Student: The target is T6SS immunity protein Tdi1 C-terminal domain-containing protein, from bacteria.

Target sequence: MPLTWNDLTVSFTHIDRNKLVEDWKWLVGQSLPILVTSIGDAFLQNESGEIYWLIAGSAEFEKVAESYEEFKIKLQDNELLNEWFLVPLVLQLKEQGSVLERGKLYGFKRLPVLGGKYEPENFELTDIEIHFALSGQMNFLIKDLPDGTQVNFRVSE

Starting minibinder: MLTLRSKEAKARQKKLAELQAAGMPNATESDLPDEEEKYTDEEVDIELSPELYAIFMEKAKKAQ

The predicted pose of the binder on its target:
């Protein structure tokens, strides 16, 4: 694999873990992040030790391992790595000159739930806290609306 | 105005992973994004806080 873990993950050691995902609590509950991917997903661990994958673009939260030990074993599976970290997309972004900066990730310009596509042109360097706040709040606001609904966004007074 | 595509979004990341698997055709078609816009005339306004609205508008401008 031509990428390193520094290309595929984002450090959040300077951020309180509860604060990082506070806008996702409606979906992830008490689970806390243990890993953040460079394309804005996260892996979270619940109180039982199970590992869940938060797909921020589509508001999906699925169990991927029964324990941290099992999760580490699965990280050695190249097919799972490609799926979880979108390795070819990250390689494309890096080759186009989009280099990760401290505290930044490849965030969506337009969220997938709003029609954004997983392609290099739809990503930009984004502050990690802003990314999870925006994606969490937007997905919450639309979660009960049917597909095909036309939405207009207005500022509150 | 944007059209909600939650079902398409859920399939998209897994579709990318499948395209990376050599020798396997993609089982999901992606030729209908514009067709979903014709399935509903429902329109809603969603209010955002000033802070969120500013972030959203900056990103929307760059998405063009």
């Amino acid at each position: 694999m031509p990428l390193t873990w520094n290309d595929l993950t984002v450090s959040f050691t300077h951020i309180d873990r509860n604060k990082l995902v506070e806008d996702w609590k409606w979906l992830v509950g008490q689970s806390l992040p243990i890993l953040v991917t460079s394309i804005g997903d996260a892996f979270l661990q619940n109180e039982s030790g199970e590992i869940y994958w938060l797909i921020a673009g589509s508001a999906e939260f699925e169990k991927v391992a029964e324990s941290y030990e099992e999760f580490k074993i699965k990280l050695q599976d190249n097919e799972l790595l490609n799926e979880w970290f979108l390795v070819p997309l990250v390689l494309q972004l890096k080759e186009q000159g989009s280099v990760l900066e401290r505290g930044k990730l490849y965030g969506f310009k337009r969220l997938p739930v709003l029609g954004g596509k997983y392609e290099p042109e739809n990503f930009e360097l984004t502050d990690i806290e802003i990314h999870f706040a925006l994606s969490g709040q937007m997905n919450f606001l639309i979660k009960d609306l049917p597909d095909g609904t036309q939405v207009n966004f207005r500022v509150s007074e | 105005m944007l059209t909600l595509r939650s079902k398409e979004a859920k399939a998209r990341q897994k579709k990318l992973a499948e395209l990376q698997a050599a020798g396997m055709p993609n089982a999901t078609e992606s030729d209908l994004p514009d067709e979903e816009e014709k399935y509903t005339d429902e329109e809603v306004d969603i209010e955002l806080s000033p802070e969120l609205y500013a972030i959203f508008m900056e990103k929307a401008k760059k998405a063009q």

All structures and binding effects discussed here are computed, not measured.

The first candidate is L52R. What happens when the binder's Leu52, which sits in its second helix against target Leu134 and Gln137, becomes arginine?

Tutor: Computed binding stays about the same, so Leu52 remains. Arginine forms a salt bridge with target Asp23, hydrogen bonds to Gln137 and touches Ala133. These gains may just offset the lost contact with Leu134.

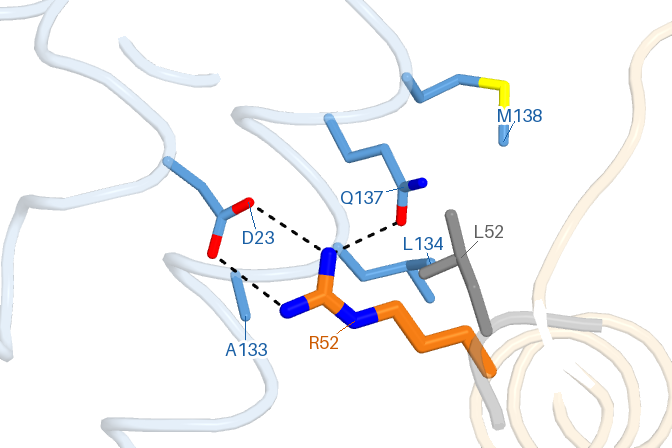
L52R beside target Asp23, Leu134 and Gln137, with the old side chain gray, the new one orange and target residues blue. Throughout, dashed lines are the polar contacts of just the one model drawn; the text follows the consensus of the predictions, so the two can differ.

Student: Next come L2I, R12A and I55M together. In the binder's first strand, Leu2 touches target Leu114. In its helices, Arg12 meets target Tyr118, and Ile55 meets Ile130 and Leu134.

Tutor: The predicted effect is neutral, and none is kept. Ile2 adds target Phe153 and Met55 adds Ala133, while Ala12 only grazes Tyr118. Small gains and losses could be cancelling.

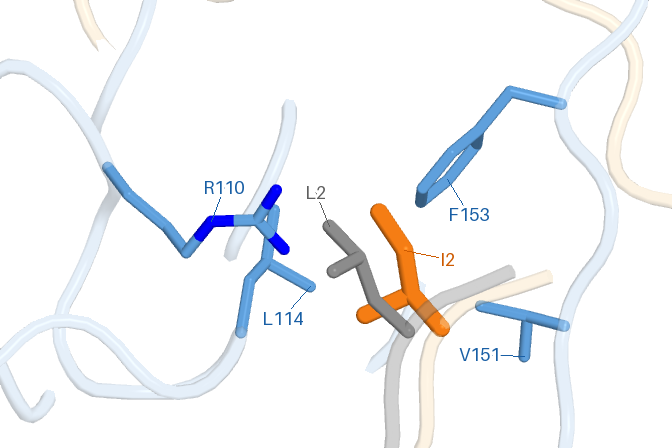
L2I with target Arg110, Leu114, Val151 and Phe153.

Student: What about K59L? Lys59, in the binder's second helix, forms a salt bridge with target Glu124, hydrogen bonds to Thr126 and the Phe108 backbone, and lies against Lys109 and Leu134.

Tutor: Computed binding goes down, so lysine stays. Leucine touches target Lys109 and Glu124 but can form neither the salt bridge nor the hydrogen bonds. Lysine's close fit to these polar partners probably matters.

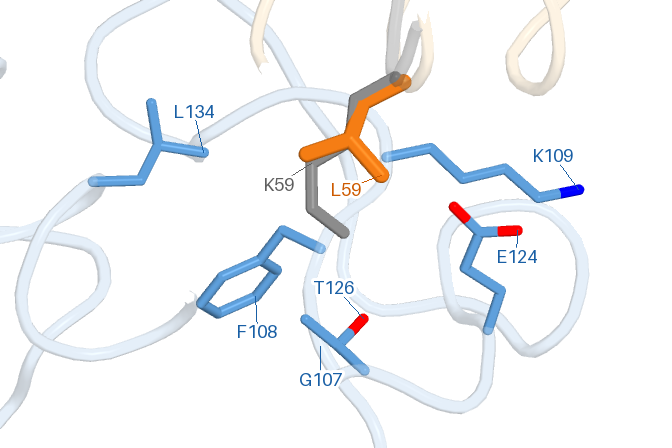
K59L among target Phe108, Lys109, Glu124 and Thr126.

Student: In the binder's first helix, Gln20 rests on target Pro88. How does Q20W fare?

Tutor: It is computed to be favorable, and this becomes the best design so far. Tryptophan keeps Pro88 and also reaches target Asn82, Leu86 and Leu89. Its broad ring likely covers a mostly nonpolar patch that glutamine left exposed.

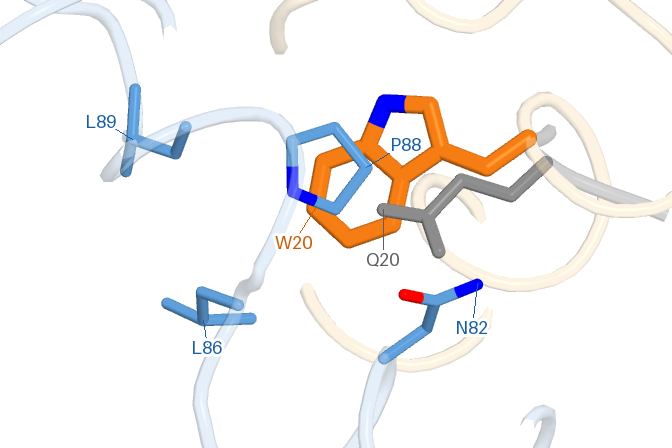
Q20W with target Asn82, Leu86, Pro88 and Leu89.

Student: And L48K? Leu48, in the binder's second strand, nestles against target Met138 and Phe153, while its backbone bonds to Arg154 and Ser156.

Tutor: Computed binding goes down sharply, and the change is dropped. The complex cannot be placed with confidence, so there are no new contacts to trust. A plausible cause is the cost of burying a charge among nonpolar side chains.

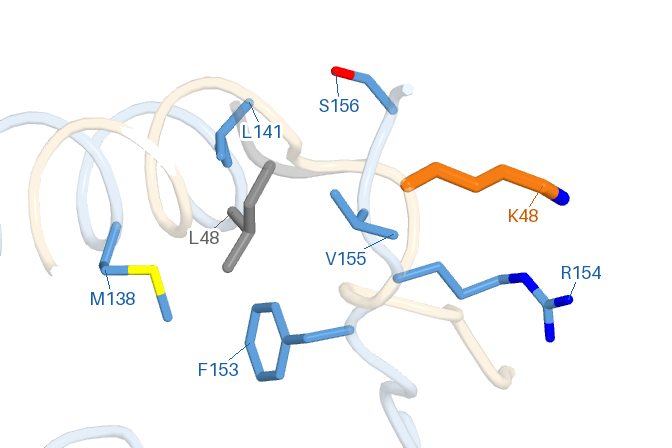
L48K laid onto the earlier design's pose, near target Met138, Leu141 and Phe153.

Student: The next candidate combines L4Y, E29D and D45T. Leu4, in the binder's first strand, contacts target Ile142, Leu145, Thr149 and Val151. Glu29, in a loop, meets target Lys117 and Tyr118. Asp45, in the second strand, hydrogen bonds to target Asn152 and touches Arg154.

Tutor: The predicted effect is positive, and all three join Trp20 in the best design so far. Tyr4 keeps target Ile142 and Leu145 and gains Val113, but no longer packs against Thr149 or Val151. Asp29 retains the same partners, and Thr45 loses the hydrogen bond. The contacts offer no clear explanation, and no single change can take the credit.

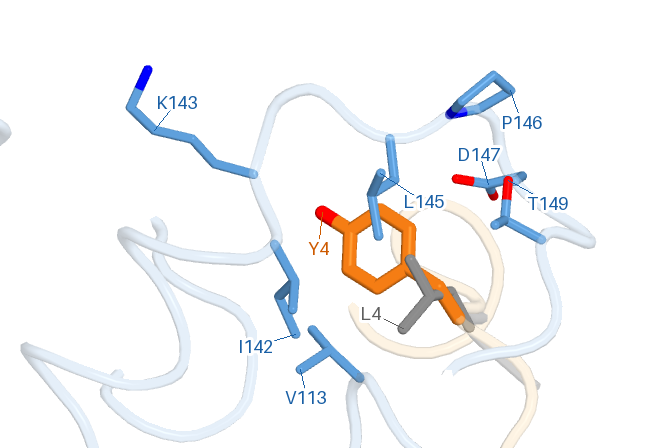
L4Y with target Val113, Ile142, Leu145 and Thr149.

Student: Ala21, in the binder's first helix, hardly reaches target Glu79. What does A21V do?

Tutor: It leaves computed binding essentially level, so alanine stays. Valine does reach Glu79, but a nonpolar group probably gains little from touching a charged one.

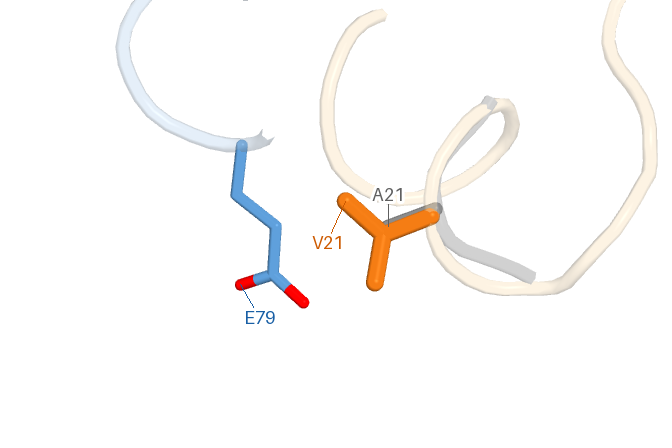
A21V next to target Glu79.

Student: Now L2W, V44I and K59E. The binder's Leu2 currently touches target Arg110 and Leu114, and Val44, in its second strand, meets Leu145, Thr149 and Val151. Lys59 still pairs with target Glu124.

Tutor: This set is computed to be strongly unfavorable and is discarded. Trp2 adds target Phe153, and Ile44 keeps valine's partners. Glu59 loses lysine's bonds and puts a negative charge near target Glu124. That repulsion is the likeliest cause, though this candidate does not isolate it.

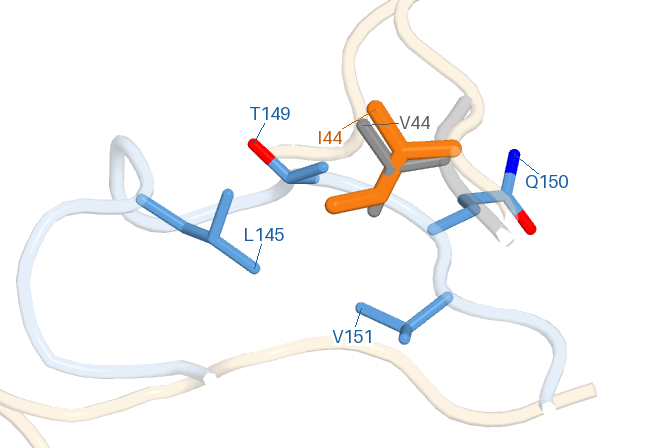
V44I with target Leu145, Thr149, Gln150 and Val151.

Student: Tyr53, in the binder's second helix, lies against target Arg154 and Val155. What follows from Y53V?

Tutor: Computed binding goes down, and tyrosine is retained. Valine touches only Val155, and nearby binder residues Leu48, Pro50 and Leu52 each lose some packing. The ring probably both covers target Arg154 and helps seat this helix.

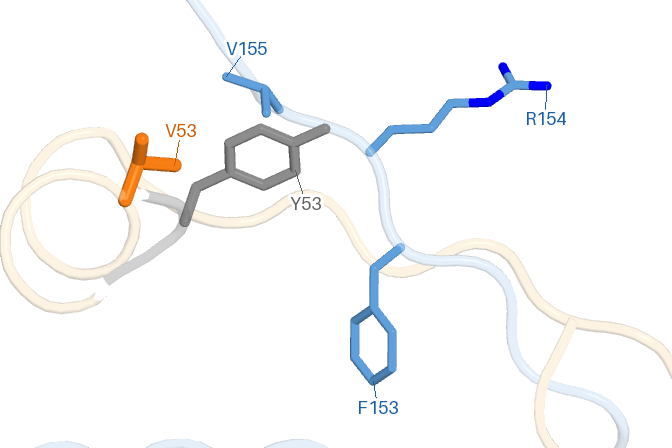
Y53V with target Phe153, Arg154 and Val155.

Student: What about K59D alone, replacing the binder lysine that bonds to target Glu124, Thr126 and Phe108?

Tutor: The predicted effect is strongly negative, so it is not carried forward. Aspartate loses those bonds and sits near the like-charged Glu124. The drop exceeds leucine's, which suggests that repulsion adds to the cost of removing lysine.

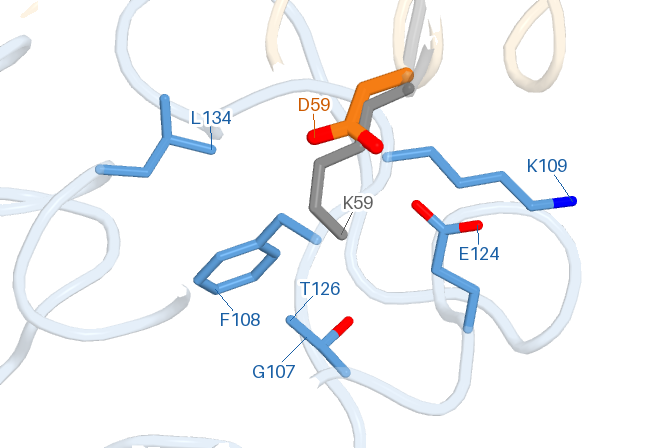
K59D among target Phe108, Lys109, Glu124 and Thr126.

Student: Ser6, in the binder's first strand, uses its backbone to hydrogen bond to target Asp147. How does S6L turn out?

Tutor: Computed binding goes up, making this the best design so far. Leu6 settles against target Ile142, Leu145, Thr149 and Val151, and pairs its backbone with Gly148 and Thr149. Those were the partners of the binder's original Leu4, so the strand has slid along by two residues. Binder Leu2 leaves target Arg110 and Leu114 and forms a backbone bond with Phe153. The gain may come from both filling the pocket with leucine and realigning the strand.

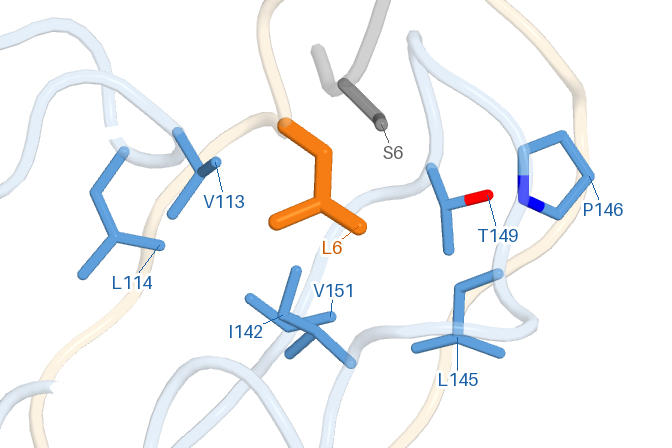
S6L near target Ile142, Leu145, Thr149 and Val151, with the old binder laid onto the new pose.

Student: How about Y53F, where the binder's tyrosine covers target Arg154 and Val155?

Tutor: The predicted effect is negligible, and Tyr53 stays. Phenylalanine keeps both contacts. Taken with the valine result, this suggests that the ring matters and the hydroxyl is dispensable.

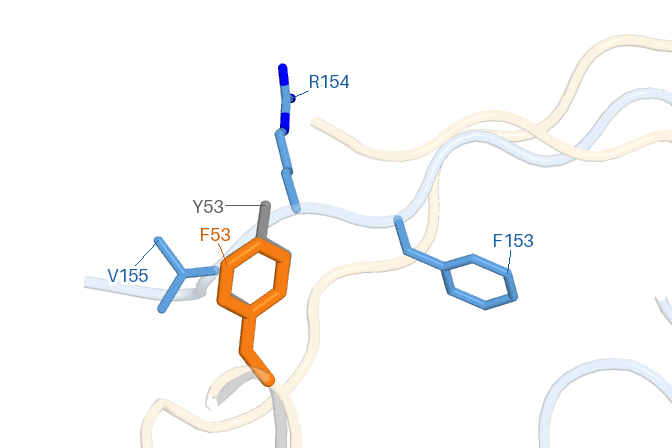
Y53F with target Phe153, Arg154 and Val155.

Student: Glu42, in a binder loop, makes a backbone hydrogen bond with target Gln150. What does E42I bring?

Tutor: Computed binding barely moves, so the change is left out. Isoleucine keeps that bond and adds contact with target Pro146 and Thr149, while binder Asp34 loses its salt bridge to target Lys117. The useful part here may be the backbone, which either residue supplies.

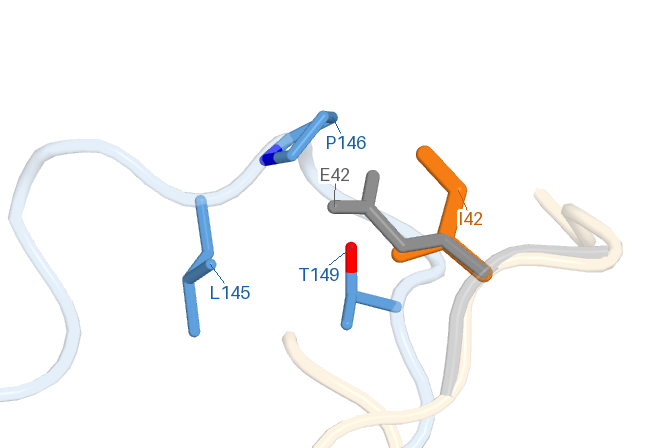
E42I with target Leu145, Pro146 and Thr149.

Student: Next are A11Q, Y53F and I55M. The backbone of Ala11, in a binder loop, bonds to target Glu60. Binder Tyr53 meets target Arg154 and Val155, and Ile55 meets Ile130 and Leu134.

Tutor: Together they are computed to be neutral, and none is adopted. Gln11 and Phe53 preserve the old contacts, while Met55 trades target Leu134 for Ala133. The interface is probably too similar for a difference to show.

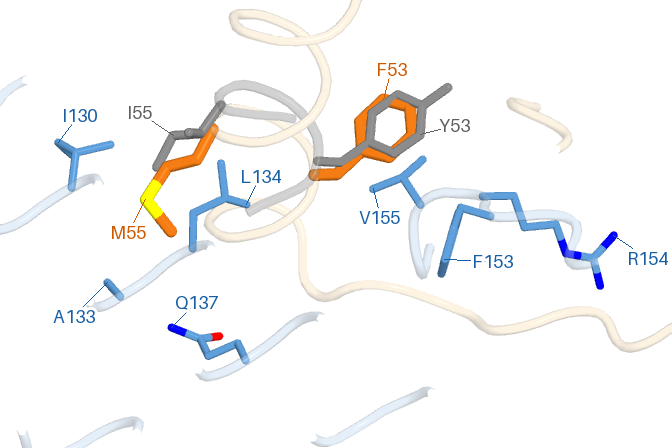
Y53F and I55M with target Ile130, Ala133, Leu134, Arg154 and Val155.

Student: And L16I, P50H and K59R, all in the binder's helices? Leu16 just brushes target Tyr118, Pro50 rests on target Val155, and Lys59 bonds to target Phe108, Glu124 and Thr126 while packing against Phe108, Lys109 and Leu134.

Tutor: Computed binding goes down steeply, and the set is dropped. Ile16 packs against target Tyr118, and His50 adds a hydrogen bond to the Ser156 backbone. Arg59 keeps the polar bonds but loses lysine's packing. These contacts do not readily explain so large a fall. Arginine may fit poorly despite its charge, or either other change could be responsible.

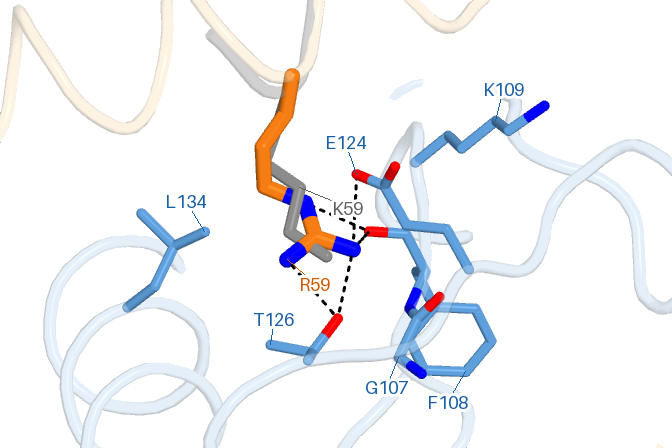
K59R among target Phe108, Lys109, Glu124, Thr126 and Leu134.

Student: What does K59W do at that same binder position, where lysine bridges to target Glu124 and hydrogen bonds to Phe108 and Thr126?

Tutor: It is computed to be highly unfavorable, so Lys59 remains. Tryptophan contacts target Lys109, Leu111 and Leu134 but makes none of those bonds, and binder Leu48 and Leu52 lose touch with target Met138. The bulky ring may disturb the helix as well as leaving the polar partners unsatisfied.

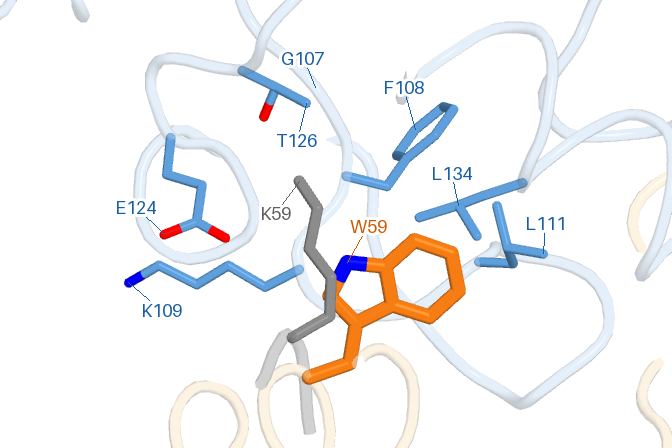
K59W with target Lys109, Leu111, Glu124 and Leu134.

Student: How does I55M fare by itself, given the binder isoleucine's contacts with target Ile130 and Leu134?

Tutor: The predicted effect is about nil, and isoleucine stays. Methionine keeps only Ile130. As in the combined candidates, this position seems to tolerate either nonpolar side chain.

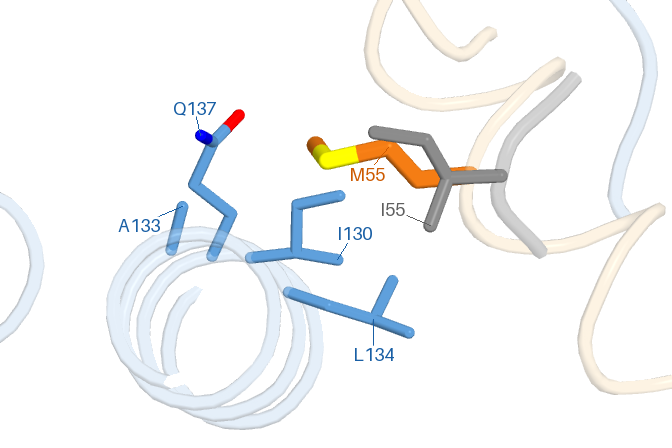
I55M with target Ile130, Ala133, Leu134 and Gln137.

Student: Glu43, in the binder's second strand, hydrogen bonds to target Gln150 and Asn152 and also packs against Gln150. What about E43D?

Tutor: Computed binding holds steady, so Glu43 is retained. Aspartate loses the packing but still bonds to both residues, which may be all this position needs.

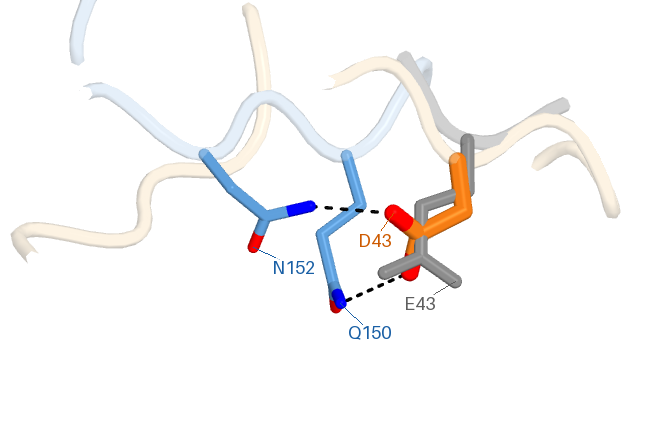
E43D with target Gln150 and Asn152.

Student: Which design is best overall?

Tutor: The one carrying L4Y, S6L, Q20W, E29D and D45T. Its computed binding is far better than the starting design's, and its interface is predicted with confidence.

Final sequence: MLTYRLKEAKARQKKLAELWAAGMPNATDSDLPDEEEKYTDEEVTIELSPELYAIFMEKAKKAQ

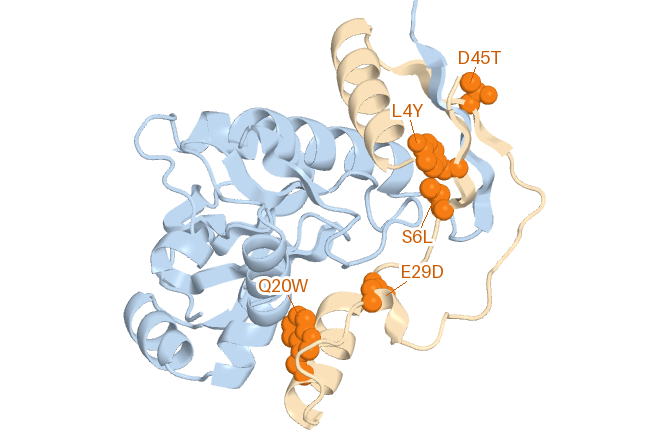
The final complex, with the target pale blue, the binder pale orange and side chains that differ from the start as orange spheres.

Student: So what does this target want from a binder?

Tutor: The predictions favor binder strands that pair backbone to backbone with the target's stretch from Gly148 to Ser156, anchored by nonpolar side chains. Binder Leu6 fills the pocket at target Ile142, Leu145 and Val151, and Leu48 sits against Met138 and Phe153. With the first strand shifted, binder Tyr4 lies against target Arg110, Leu114 and Phe153, although its own contribution was never isolated.

They also favor aromatic rings on the binder's helices: tryptophan at position 20 over target Leu86 and Pro88, and tyrosine or phenylalanine at position 53 over target Arg154 and Val155. At binder position 59 they favor lysine, reaching target Glu124, Thr126 and the Phe108 backbone. Every candidate that replaces it has lower computed binding.

Binder positions 21, 42, 43, 52 and 55 tolerate the changes tried, and extra contacts there bring no predicted gain. The predictions argue against lysine at binder position 48, trading the ring at 53 for a small side chain, and putting an acidic or bulky nonpolar residue at 59.